Engineer: The target is a Bacillaceae bifunctional 4-hydroxy-2-oxoglutarate aldolase/2-dehydro-3-deoxy-phosphogluconate aldolase: MIEKLKKDKIVAIFRNVPFEELLPQVDLLVENGIRIMEVTLDSPSALSSLYELKKRYDQDIHLGAGTVMRSEDVARVNDIGAEFIISPHIDIEVIKATKELGLTSIPGAFSPTEIATAHQYGADMIKVFPASTLGAEYVKNLKGPFSSIPFMATGGINEHNAKEFLESGYTSLGVGSSLTSVKDGDLIAFKQKVKAFTNLQLQ

The starting nanobody, numbered sequentially along its chain, is: QVQLAESGGGLVQPGGSLRLSCSASGGWDDIENMGWYRQAPGKQRELVASIFYLVPDYTNYADSVKGRFTISRDNVEKRVYLEMNNLKPEDTAVYYCNANTYDNPYWGQGTQVTVSS

Analyst: All structures and mutation effects here are computed predictions, not measurements.

Engineer: The first design makes N33M in CDR1 and Y102E in CDR3. N33 rests on the target's F129. Y102 packs against its I13, R15, T40, F129 and T154, and shares a backbone hydrogen bond with G156. What happens?

Analyst: The predicted effect is positive, so this becomes the working design. M33 covers the target's F129 and P130, while E102 retains I13 and the backbone bond. Methionine plausibly suits those nonpolar rings, and glutamate the nearby positive R15, but neither mutation can be credited alone.

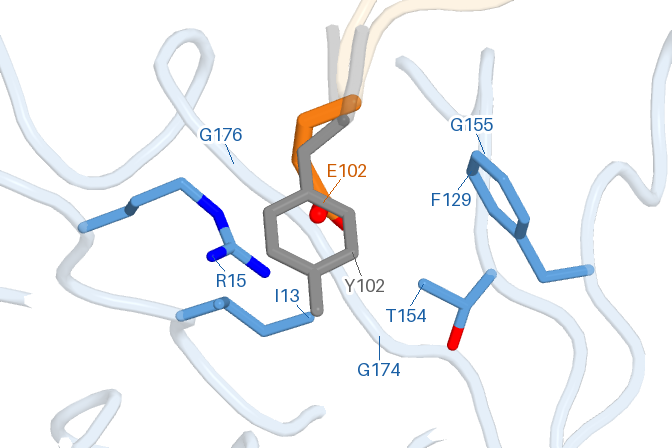
Y102E, with the old side chain gray, the new one orange, and target residues including I13, R15 and F129 blue. Throughout, dashed lines are the polar contacts of just the one model drawn; the description keeps to bonds found in a majority of the models.

Engineer: What about N100S, N104G and P105F in CDR3? N100 packs on the target's F129 and P130 and hydrogen-bonds to T133. N104 only grazes G156, and P105 brushes S132 and T133.

Analyst: It is predicted to bind far more weakly, with no reliable placement on the target. Serine may be too short to reach T133, and the other two mutations could loosen the loop.

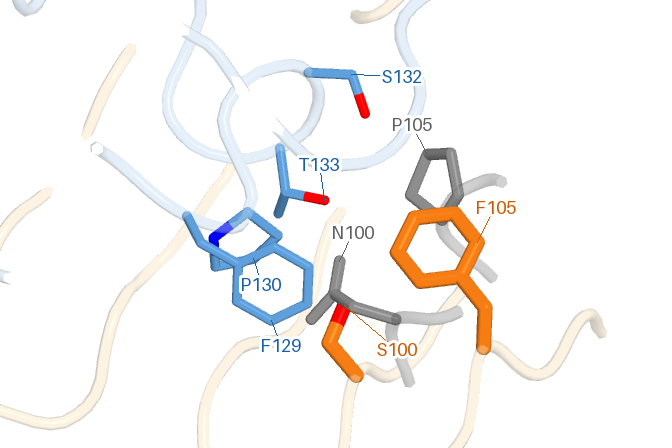
N100S and P105F beside the target's F129, P130, S132 and T133.

Engineer: And alanines at two of those positions, N100A and P105A?

Analyst: Again the predicted effect is strongly negative, and the binding mode is uncertain. Alanine can supply neither N100's side-chain hydrogen bond nor proline's backbone constraint, so either loss could be responsible.

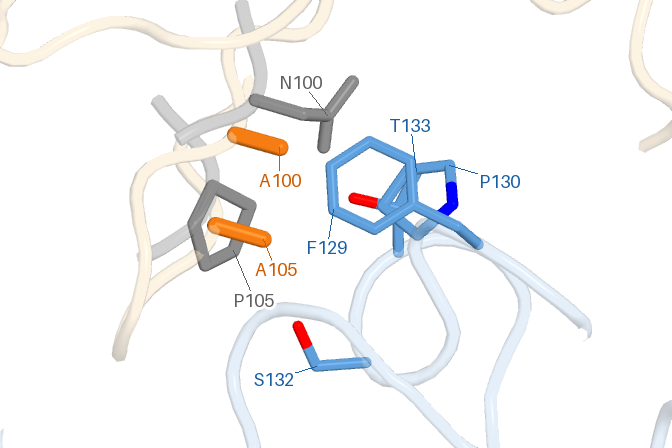
N100A and P105A near the target's F129, P130, S132 and T133.

Engineer: Take D103T alone. This CDR3 aspartate sits against the target's S177, making hydrogen bonds that include one to its backbone.

Analyst: That design is predicted to bind much more weakly and finds no convincing pose. A carboxylate is a good acceptor for backbone NH and hydroxyl groups, and the shorter-reaching, neutral threonine probably cannot reproduce the arrangement.

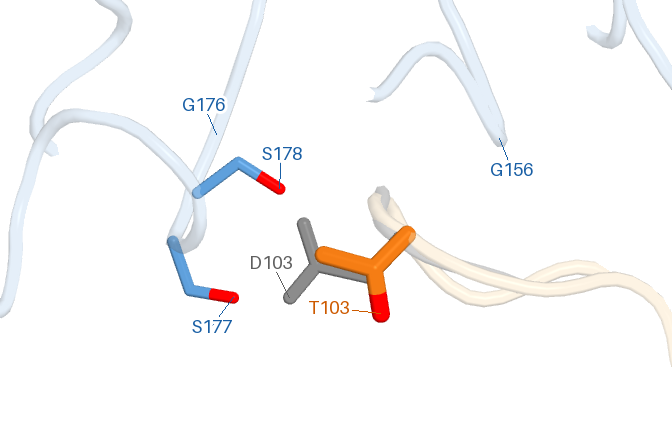
D103T overlaid on the earlier design's pose, with the target's G156, G176, S177 and S178.

Engineer: How about M33E with P105D? M33 lies on the target's F129 and P130, and P105 sits at the edge of S132 and T133.

Analyst: The predicted effect is sharply negative, with no dependable complex. Burying a charge against nonpolar rings is probably costly, though removing the proline could be enough by itself.

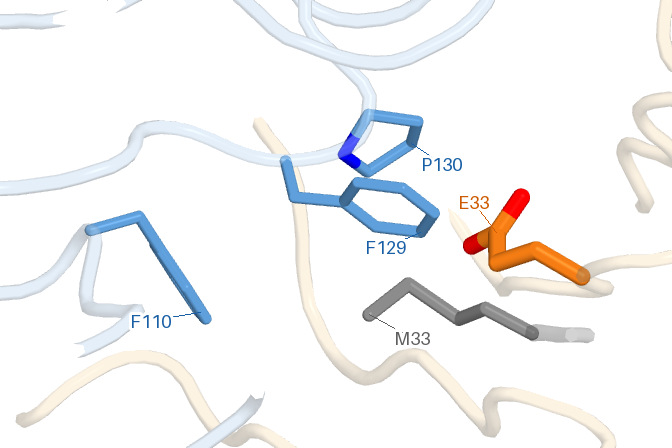
M33E beside the target's F110, F129 and P130.

Engineer: Next are Y58W and D103M. Y58, in CDR2, packs against the target's H89 and E114 and hydrogen-bonds to E114. D103 holds S177.

Analyst: Predicted binding is far weaker, and the nanobody's position is unresolved. Tryptophan lacks tyrosine's hydroxyl and methionine lacks the carboxylate, so two polar attachments may go at once.

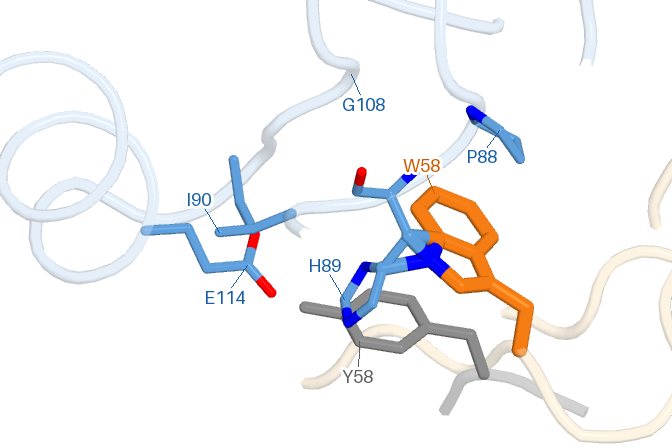
Y58W among the target's P88, H89, I90 and E114.

Engineer: Suppose the tyrosine on the target's H89 and E114 is changed by Y58G, along with P105R near S132 and T133.

Analyst: The predicted effect is heavily negative, without a trustworthy pose. Glycine removes both the ring and its hydrogen-bonding group, but the accompanying proline loss makes its share unclear.

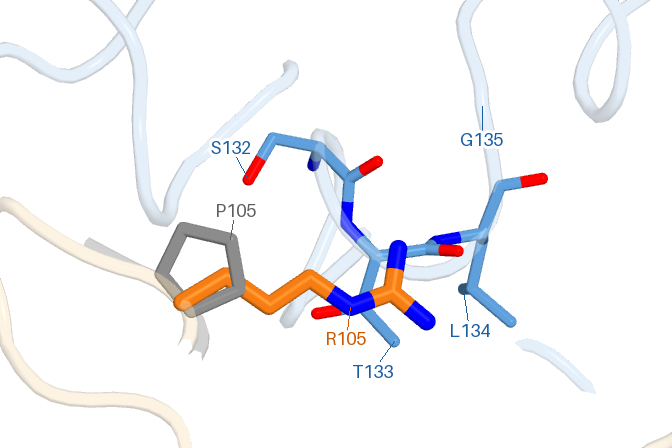
P105R overlaid on the earlier design's pose, near the target's S132, T133 and L134.

Engineer: What does P105V do on its own, given how lightly the proline touches the target's S132 and T133?

Analyst: It is predicted to bind far more weakly, with no credible docking. Such slight contacts don't explain that. Proline probably holds CDR3 in shape, which would fit every replacement here and means the mutations paired with them may not be to blame.

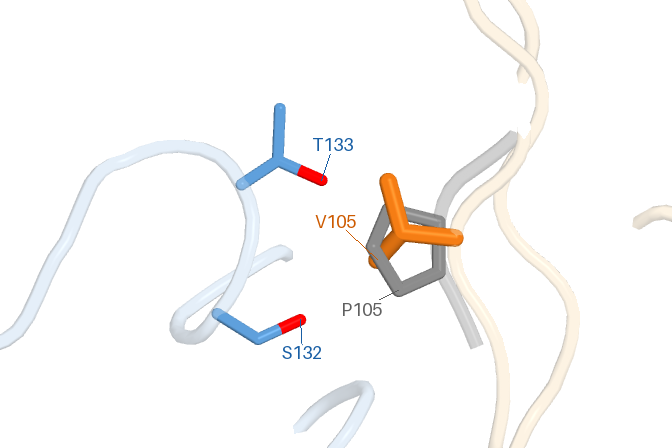
P105V next to the target's S132 and T133.

Engineer: Consider S50R, L54W and Y58V in CDR2. S50 skims the target's F110, L54 packs on M69, P88 and H89, and Y58 bonds to E114.

Analyst: A large negative effect is predicted, and no clear pose emerges. Arginine and tryptophan may crowd the surface, while valine cannot make the E114 hydrogen bond. Their contributions can't be separated.

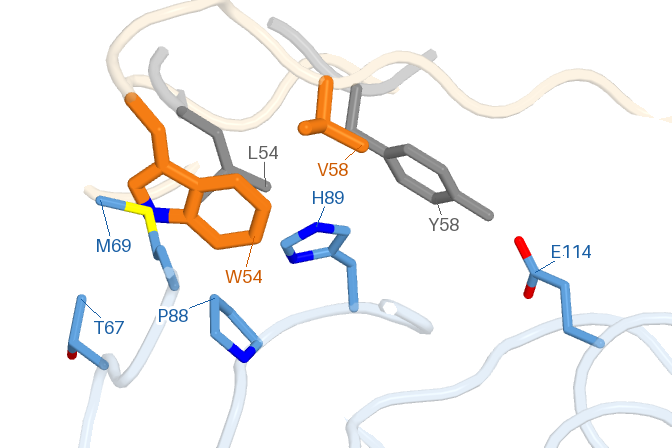
L54W and Y58V with the target's M69, P88, H89 and E114.

Engineer: What about E32K and M33L in CDR1? E32 forms a salt bridge with the target's R15 and touches F129, while M33 covers F129 and P130.

Analyst: Predicted binding is essentially unchanged, so the working design stays. K32 packs on R15 and F129 despite sharing R15's positive charge, and L33 preserves methionine's contacts. The salt bridge therefore seems dispensable, unless leucine masks its loss.

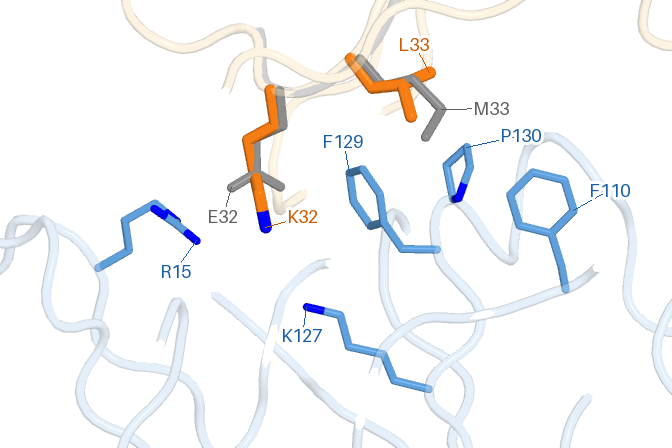
E32K and M33L near the target's R15, F129 and P130.

Engineer: Now E32Y, L54S and N98D. E32 pairs with the target's R15, L54 rests on M69, P88 and H89, and N98 in CDR3 scarcely meets T133.

Analyst: This one is predicted to bind much more weakly, with no settled placement. Serine may give up useful nonpolar packing, though tyrosine's bulk or the new charge at 98 could also contribute.

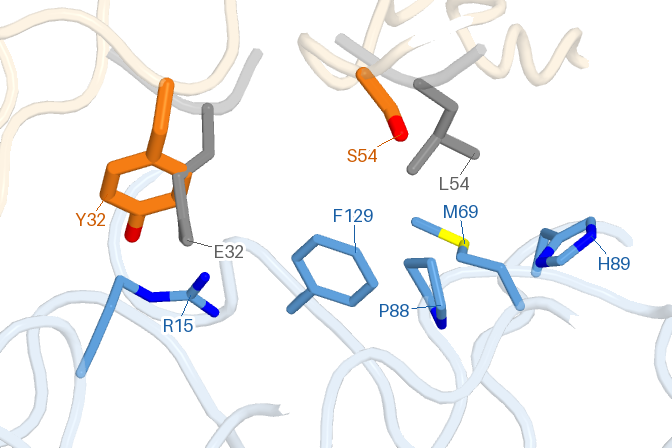
L54S and E32Y with the target's R15, M69, P88, H89 and F129.

Engineer: And E32G alone, removing the side chain that meets the target's R15 and F129?

Analyst: The predicted effect is positive, making this the working design. G32 hardly touches F129, but CDR2 shifts: the binder's F52 and V55 gain the target's H89, while F52 leaves F129 and L54 leaves H89. Glycine may let the loops settle differently, which apparently outweighs the salt bridge.

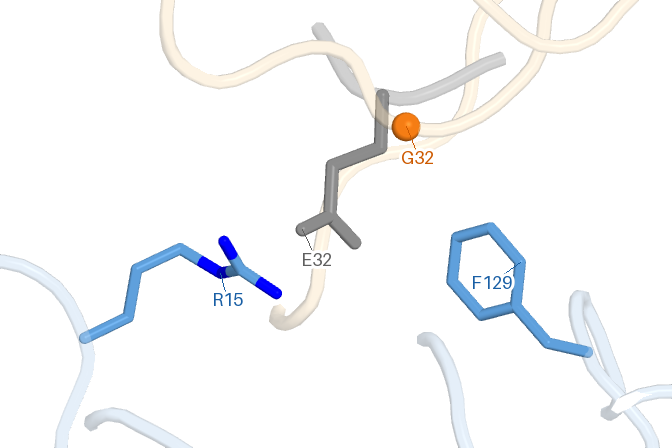
E32G beside the target's R15 and F129.

Engineer: On that background come F52M, L54I and P56E in CDR2. F52 touches the target's P88 and H89, L54 touches M69, and P56 has no consistent contact.

Analyst: It is predicted to bind more tightly, and all three are carried forward. M52 keeps only P88, I54 reaches both M69 and P88, and E56 makes no lasting contact. The two aliphatic side chains may fit this nonpolar patch better, but no mutation is isolated.

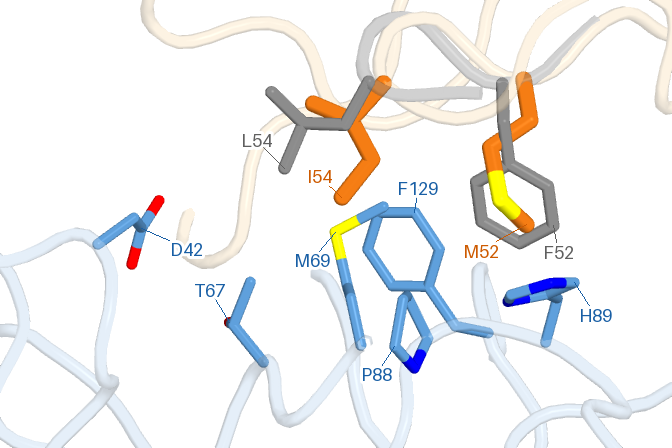
L54I and F52M with the target's M69, P88 and H89.

Engineer: What of N100Y and D103L? N100 lies on the target's P130 and hydrogen-bonds to T133, and D103 still bonds to S177.

Analyst: The predicted effect is strongly negative, leaving the pose undetermined. As with the earlier replacements at these positions, larger or less polar residues seem unable to stand in for precisely placed hydrogen bonds.

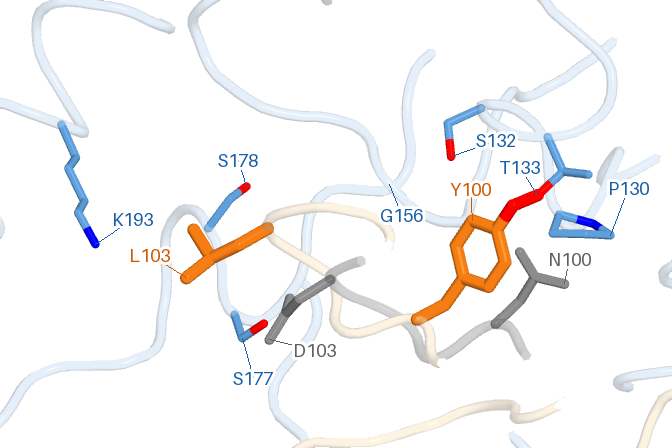
D103L and N100Y near the target's P130, T133 and S177.

Engineer: And M33F with Y58T? M33 now packs on the target's F110, F129 and P130, and Y58 still engages H89 and E114.

Analyst: It is predicted to bind far more weakly. F33 keeps F129 and P130 but loses F110, and T58 has no stable contact. The binder's L47 and M52 also lose their packing, although V55 and N100 gain some. Threonine is probably too short to reach E114, and the rigid phenylalanine may disturb its neighbors.

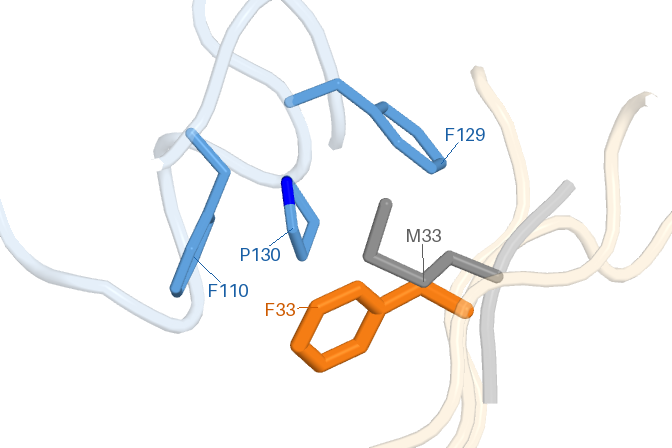
M33F against the target's F110, F129 and P130.

Engineer: Which design is best overall?

Analyst: The one carrying E32G, N33M, F52M, L54I, P56E and Y102E. It is predicted to bind far more tightly than the start, with moderate confidence in its interface: QVQLAESGGGLVQPGGSLRLSCSASGGWDDIGMMGWYRQAPGKQRELVASIMYIVEDYTNYADSVKGRFTISRDNVEKRVYLEMNNLKPEDTAVYYCNANTEDNPYWGQGTQVTVSS

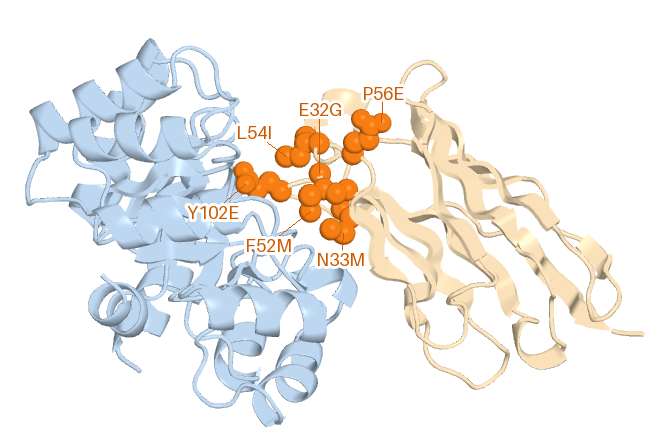
The final complex, with the target pale blue, the binder pale orange and side chains that differ from the start as orange spheres.

Engineer: So what does this target want from a binder?

Analyst: The predictions favor nonpolar packing held in place by specific polar contacts. A flexible hydrophobic side chain at binder position 33 covers the target's F110, F129 and P130. The binder's M52, I54 and V55 cover the patch formed by M69, P88 and H89, while framework L47 and N60 meet F110, and Y37 and W107 meet T133.

Among the polar contacts, they favor binder Y58 bonding to the target's E114, N100 to T133 and D103 to S177. Binder E102 makes a backbone bond with G156 and, in the final complex, a salt bridge with R15. Glycine is preferred at 32 and proline at 105.

The clearest things to avoid are replacing D103 or P105, since each is costly in the predictions even alone. Replacing Y58 or N100, putting a charge or an aromatic ring at 33, and making 54 bulky or polar also look unfavorable, though that evidence comes only from combined mutations.